# Substitutions in a nanobody against FliT

A lone phenylalanine is the only aromatic residue in this largely helical site on FliT, a flagellar protein from Brenneria. Aliphatic, polar and charged side chains make up the rest. Every structure and binding effect described here was computed, and none was measured.

Target sequence: MNASQSILELYKQSLVLSNECLLLAKKAEWDKLIDFSHRYITTVEKLSQLSLSENIQLPSDARQKIKIMLQQILNNEVEIKQLLQARMSELKGLINVTSQQHSVNATYNKFSDKKSFLAGKVNADD

Starting nanobody: DVQLVESGGGLVQPGGSLRLSCAASGRTSSIQATGWFRQAPGKEREFVVAILPSGVTNDAVSLEGRFTISRDNAKNTVYLQINSLRPEDTAVYYCASSEDSARVLDLGPSGWDYWGQGTLVTVSS

Modelled complex:
Amino acid sequence: MNASQSILELYKQSLVLSNECLLLAKKAEWDKLIDFSHRYITTVEKLSQLSLSENIQLPSDARQKIKIMLQQILNNEVEIKQLLQARMSELKGLINVTSQQHSVNATYNKFSDKKSFLAGKVNADD
Amino acid sequence: DVQLVESGGGLVQPGGSLRLSCAASGRTSSIQATGWFRQAPGKEREFVVAILPSGVTNDAVSLEGRFTISRDNAKNTVYLQINSLRPEDTAVYYCASSEDSARVLDLGPSGWDYWGQGTLVTVSS
């Protein structure tokens, strides 16, 4: 498998994972979301490492497919973060902070910390 | 303790379409991923498409979106729609399931827990 196909596949996996994370957040299935978010972050890290170690010129059709997938992934991330923020506010309103609130906060931070590669070319500097 | 039975294979002409079925029985509530693989003569079994209980799907990029998976929960049945059939799509198509949802991302057959017997699709002019 060449690096061009590997990059395309990692973007596809990131999209699949972000779609699942979004659906889990909408259904309030927070424990499953935490599990899938770990898989999502691991996949994005692989993509970042591959892109840094292999500066491969991609065919025009592959770049267009990636652009579409990336836009969908970033849109999913915005919605996921909004749902997590709403959940954190809900949990903060309860007197007794639970282990779920700790896990939700950590998941929100993972999405904030690890998405910079995916947004790097379009959404610039922090 | 999950059984999978494929059906719907047959002989089709190039450019045609075909719908395969995979009926699941037994401990179907344990299924966390269902997918389709295919094995062409003399080749390794390769990933085609998979679906999660949520409805989220993953399809192999190399197949250019010609393969679509869907599910009927009431019948415990998963479908594979194959469009724009080409001679290179000739293969035995296998349904597989797993208790691990991470299999939706796995392009290899290792780690899939249950397999059907396969159904042959032949595409010839």
């Amino acid at each position: 498998m060449n690096a061009s196909q590997s990059i395309l596949e990692l973007y596809k996996q990131s999209l699949v994972l972000s779609n699942e994370c979004l659906l889990l957040a909408k259904k309030a299935e927070w424990d499953k979301l935490i599990d899938f978010s770990h898989r999502y972050i691991t996949t994005v890290e692989k993509l970042s490492q591959l892109s840094l170690s292999e500066n491969i010129q991609l065919p025009s059709d592959a770049r267009q497919k990636i652009k579409i997938m990336l836009q969908q992934i970033l849109n999913n991330e915005v919605e996921i973060k909004q749902l997590l923020q709403a959940r954190m506010s809900e949990l903060k309103g309860l007197i007794n902070v639970t282990s779920q609130q700790h896990s939700v906060n950590a998941t929100y931070n993972k999405f904030s910390d690890k998405k910079s590669f995916l947004a790097g070319k379009v959404n610039a500097d922090d | 303790d999950v059984q999978l039975v494929e059906s719907g294979g047959g002989l089709v002409q190039p450019g045609g379409s075909l719908r395969l079925s995979c009926a699941a029985s037994g401990r179907t509530s344990s299924i966390q991923a269902t997918g389709w693989f295919r094995q062409a003569p003399g080749k390794e079994r390769e990933f085609v498409v998979a679906i999660l209980p949520s409805g989220v799907t993953n399809d192999a990029v190399s197949l250019e979106g010609r393969f679509t998976i869907s599910r009927d929960n009431a019948k415990n049945t998963v479908y594979l729609q194959i469009n724009s059939l080409r001679p290179e799509d000739t293969a035995v198509y296998y349904c597989a399931s797993s208790e691990d949802s991470a299999r939706v991302l796995d392009l290899g057959p290792s780690g899939w827990d249950y397999w059907g017997q396969g159904t042959l699709v032949t595409v010839s002019s």

Numbering runs sequentially along each chain, and residues belong to the binder unless marked as FliT's. Initially, CDR2 lay across FliT K12, V16 and E20, framework residue V61 rested near FliT E9, and CDR3 reached as far as FliT F36 and R39. Each mutant was made from and compared with the baseline, the best design up to that point.

## S101D

The S101D mutant's affinity probably rose above the baseline. In CDR3, aspartate kept serine's contact with FliT F36 and formed a salt bridge with FliT R39, which may explain the gain. However, D100 lost its own bridge to that arginine, and V61 left FliT L8. This became the baseline.

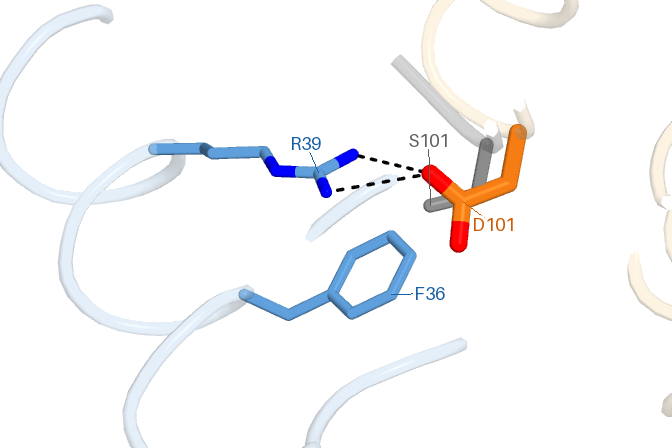
S101D beside FliT F36 and R39, with the old side chain gray, the new one orange and target residues blue. Dashes in these pictures mark polar contacts in a single prediction; the text follows the consensus of the predictions, so the two can differ.

## S54T, D101S and L105V

After S54T, D101S and L105V, the binder was predicted to hold FliT more tightly than the baseline did. In CDR2, T54 kept the hydrogen bond to FliT E20 and added packing against FliT E20 and L23, plausibly through its extra methyl group. In CDR3, the smaller V105 still covered FliT Q13, V16 and L17.

With serine restored at 101, D100 regained the bridge to FliT R39. A102 also met that arginine, and V61 gained a backbone hydrogen bond to FliT E9. No single substitution could be credited, and all were carried forward.

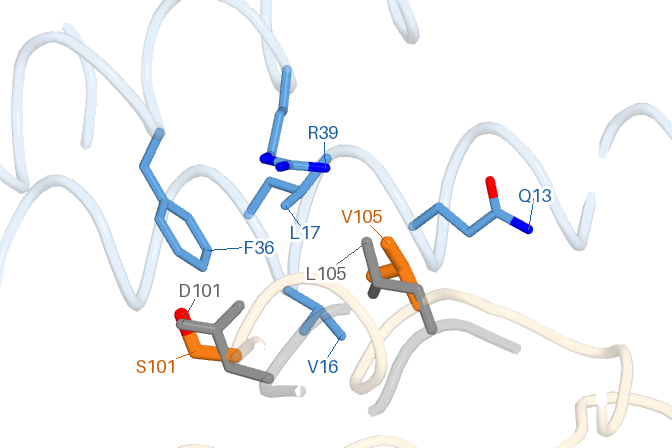
L105V and D101S with FliT Q13, V16, L17, F36 and R39.

## T54P and V56I

T54P with V56I likely made a far looser binder, with no reliable placement on FliT. Proline removed the hydroxyl that could bond to FliT E20, while isoleucine added bulk where V56 had fitted against FliT N19, E20 and L23. Either could have disturbed CDR2.

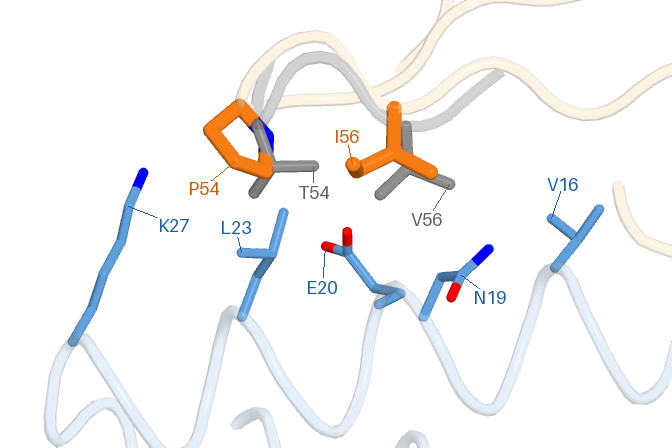
V56I and T54P overlaid on the earlier pose, near FliT V16, N19, E20, L23 and K27.

## T54K, D59E and A102M

This mutant's affinity probably sank far below the baseline, and its binding position was uncertain. Lysine replaced the compact T54, glutamate lengthened the CDR2 acid paired with FliT K12, and methionine replaced the small alanine against FliT R39. Every side chain grew, so crowding was one possible cause.

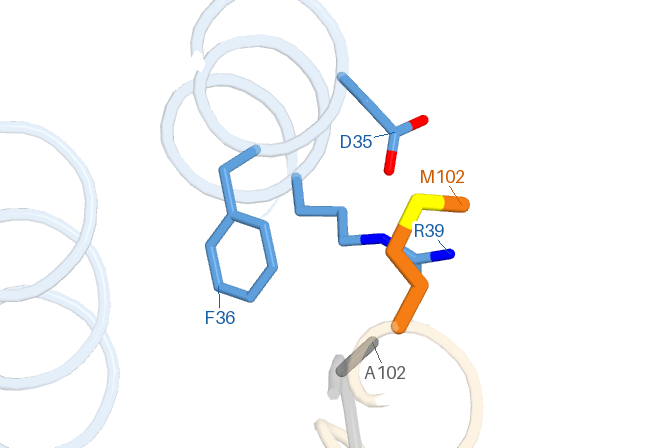
A102M overlaid on the earlier pose, near FliT D35, F36 and R39.

## L107F

After L107F, the modelled hold on FliT was looser than the baseline's. The CDR3 leucine had leaned against FliT E9, whereas phenylalanine only grazed FliT Q13, and the bridge from D100 to FliT R39 disappeared. The flat ring seemed a poorer fit than the branched chain.

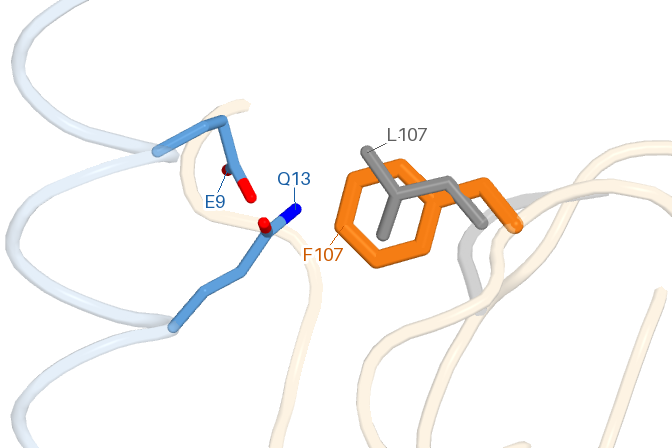
L107F with FliT E9 and Q13.

## V104P

V104P likely loosened binding greatly. Valine in CDR3 had touched FliT V16, but proline made no lasting contact, and V105 lost FliT V16 too. New contacts from L52 and T54 apparently could not make up for uncovering this hydrophobic spot.

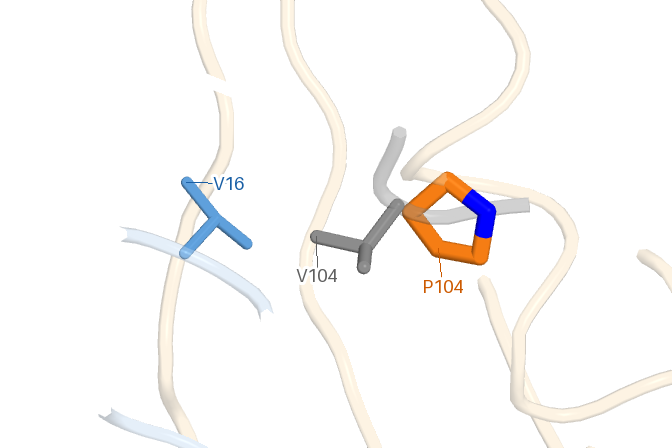
V104P with FliT V16.

## T54N, D100E and L107E

Affinity probably fell far below the baseline with T54N, D100E and L107E, and no convincing complex emerged. Asparagine lacked threonine's methyl group, and E100 lengthened the partner of FliT R39. E107 put a negative charge where leucine had met FliT E9, inviting repulsion, though its share of the loss was unknown.

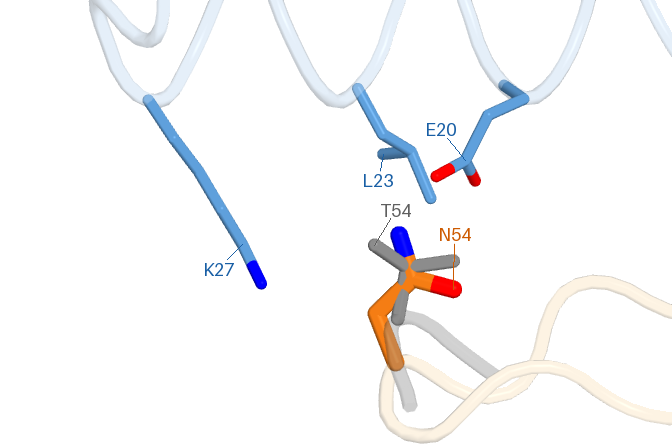
T54N overlaid on the earlier pose, near FliT E20, L23 and K27.

## V56P

After V56P, the binder was expected to hold on far more loosely, and it could not be placed with confidence. Valine had sat against FliT N19, E20 and L23. Proline lacks a backbone NH and restricts the chain, so it may have distorted CDR2.

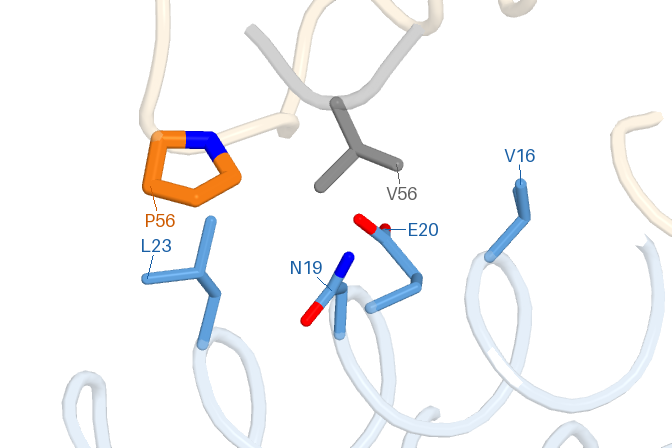
V56P overlaid on the earlier pose, near FliT V16, N19, E20 and L23.

## D100P

D100P likely produced a much looser binder, again without a dependable position. It removed the charge that paired with FliT R39. Since S101D had scored well without this particular bridge, strain on the CDR3 backbone may also have mattered.

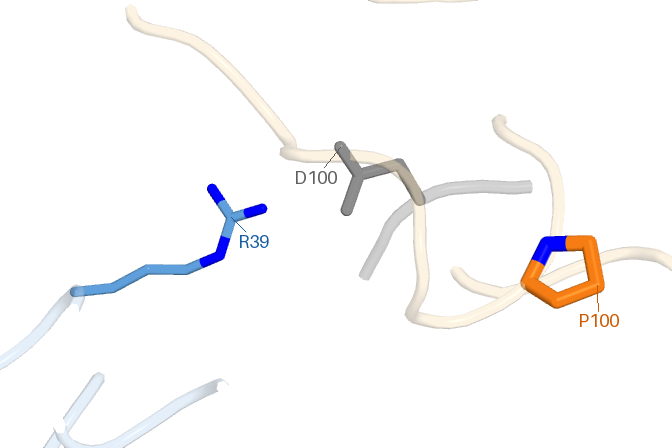
D100P overlaid on the earlier pose, near FliT R39.

## D59P

The D59P mutant's affinity probably dropped well below the baseline. Proline preserved the backbone hydrogen bond to FliT K12 but could not form the salt bridge, and V61 came away from FliT E9. N58 gained a hydrogen bond to FliT K12, apparently a poor replacement for the charge pair.

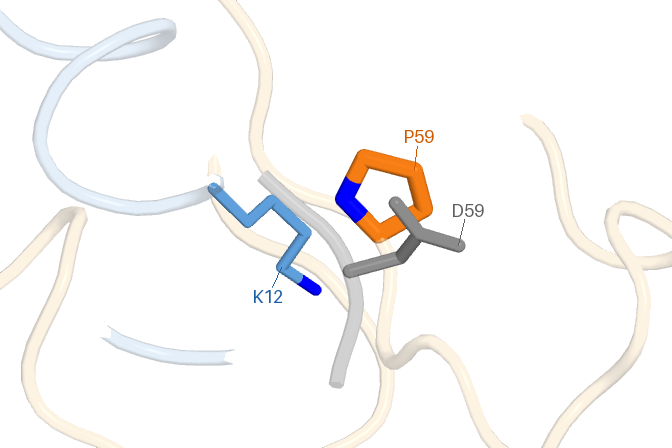
D59P with FliT K12.

## N58T and V105T

After N58T and V105T, the predicted grip was far looser than the baseline's. In CDR2, T58 touched FliT V16 as asparagine had. T105 kept FliT L17 but lost FliT Q13 and V16, while V104 also left FliT V16 and V61 lost its hydrogen bond. A hydroxyl may suit this greasy patch poorly, although N58T could have contributed.

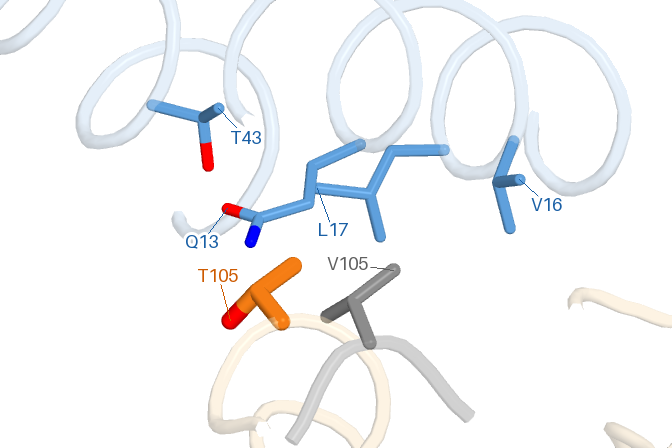
V105T with FliT Q13, V16, L17 and T43.

## D59K, S101I and L107K

Together, D59K, S101I and L107K likely made a far looser binder, which adopted a different pose. Neither lysine held a steady contact, and K59 may have been repelled by FliT K12. Where serine had brushed FliT F36, I101 now lay against FliT L15, V16, N19 and Q72.

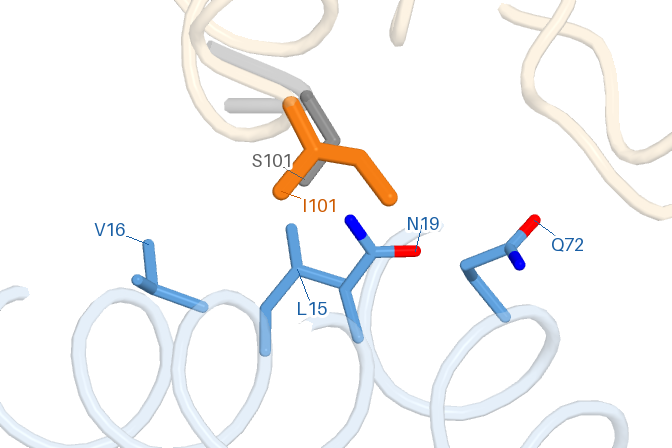
S101I with FliT L15, V16, N19 and Q72, with the old binder overlaid on the new pose.

## V56Y and T57V

This pair's affinity probably sank far beneath the baseline, with no trustworthy binding position. Tyrosine may have been too large for valine's place against FliT N19, E20 and L23. The accompanying substitution removed a hydroxyl from T57, which had only skimmed FliT V16.

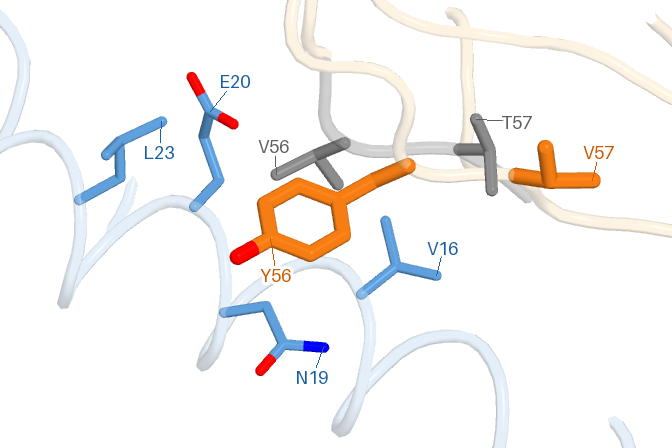
V56Y and T57V with FliT V16, N19, E20 and L23.

## L107W

After L107W, the binder was computed to hold on more loosely than the baseline did. Tryptophan traded leucine's contact with FliT E9 for FliT Q13 and V16, possibly displacing V104 and V105, which lost FliT V16 and Q13 respectively. The D100 salt bridge also went. L52 and P53 reached FliT F36, and Q32 bonded to FliT K32, seemingly without compensating.

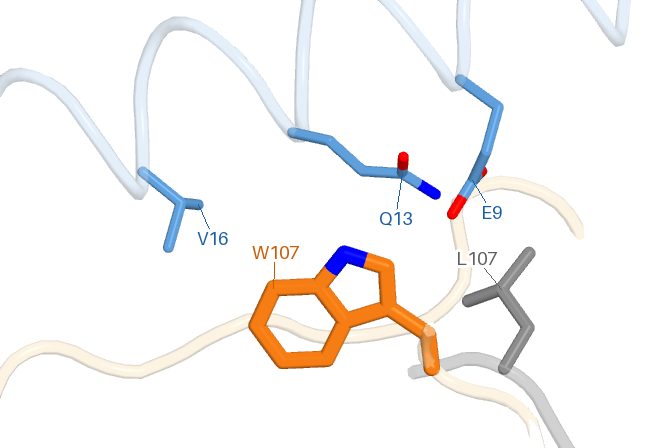
L107W with FliT E9, Q13 and V16.

## L52M, S101I and V105M

L52M, S101I and V105M likely weakened binding sharply, leaving its geometry unresolved. Flexible methionines replaced the branched residues against FliT E20 and FliT Q13, V16 and L17, while isoleucine added bulk near FliT F36. No contacts were available to distinguish their effects.

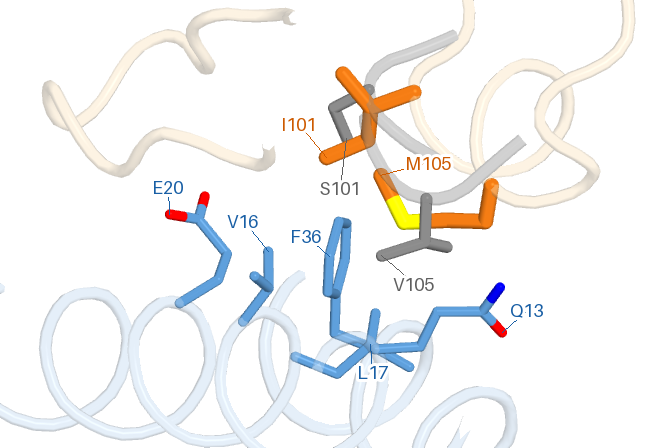
V105M and S101I overlaid on the earlier pose, near FliT Q13, V16, L17, E20 and F36.

## A33V and N58H

With A33V and N58H, affinity probably climbed above the baseline. Histidine kept asparagine's contact with FliT V16 and added a hydrogen bond to FliT E9, as its ring can both pack and donate a bond. Position 33 in CDR1 made no steady target contact before or after, but an indirect benefit could not be excluded. Both substitutions entered the baseline.

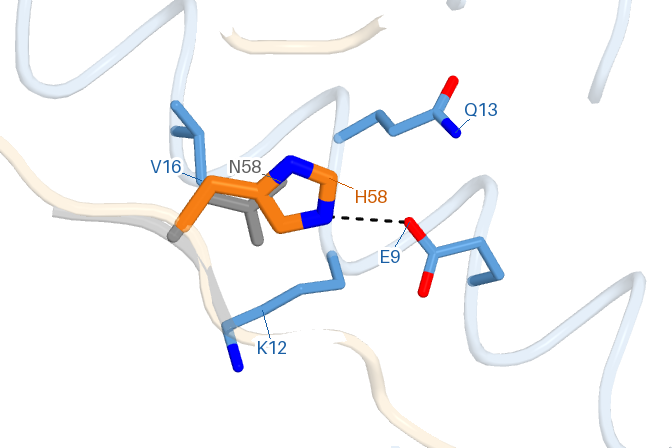
N58H with FliT E9, K12, Q13 and V16.

## L107Y

After L107Y, the modelled hold was far looser than the new baseline's. Tyrosine retained the packing against FliT E9 and added a hydrogen bond to it, while H58 gained contact with FliT K12. These contacts did not explain the loss.

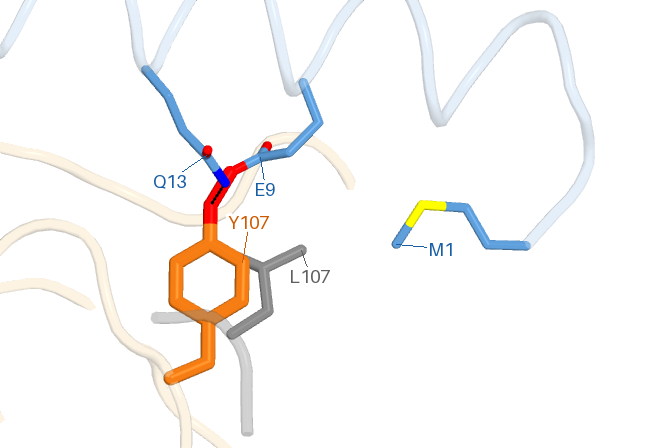
L107Y with FliT M1, E9 and Q13.

## The resulting design

The best design carried A33V, S54T, N58H and L105V, and its predicted binding was far better than the starting nanobody's, with a confidently modelled interface.

Final sequence: DVQLVESGGGLVQPGGSLRLSCAASGRTSSIQVTGWFRQAPGKEREFVVAILPTGVTHDAVSLEGRFTISRDNAKNTVYLQINSLRPEDTAVYYCASSEDSARVVDLGPSGWDYWGQGTLVTVSS

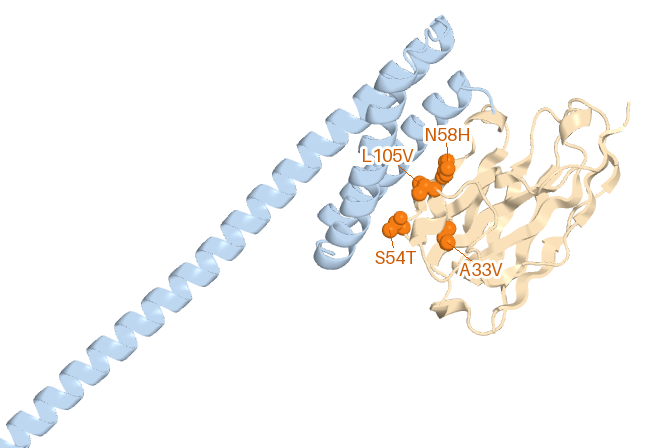
The final complex, with FliT pale blue, the binder pale orange and side chains that differ from the start as orange spheres.

## What FliT wants from a binder

The predictions favored compact hydrophobic side chains along the helix bearing FliT V16: V104 and V105 over that residue, V56 against FliT N19, E20 and L23, and L52 between FliT E20 and F36. Polar partners flanked this patch, with T54 bonding to FliT E20, H58 to FliT E9, and the acidic D59 pairing with FliT K12. V61 and L107 also rested against FliT E9.

Near FliT F36, position 101 accepted serine or aspartate. An acid near FliT R39 looked useful, though that salt bridge was not among the final design's contacts.

The predictions disfavored proline at 56, 59, 100 and 104, and aromatic rings at 107, even when they added contacts. Reversed charge at 59, a polar residue at 105 and extra bulk at 56 also looked unfavorable, but appeared only alongside other substitutions.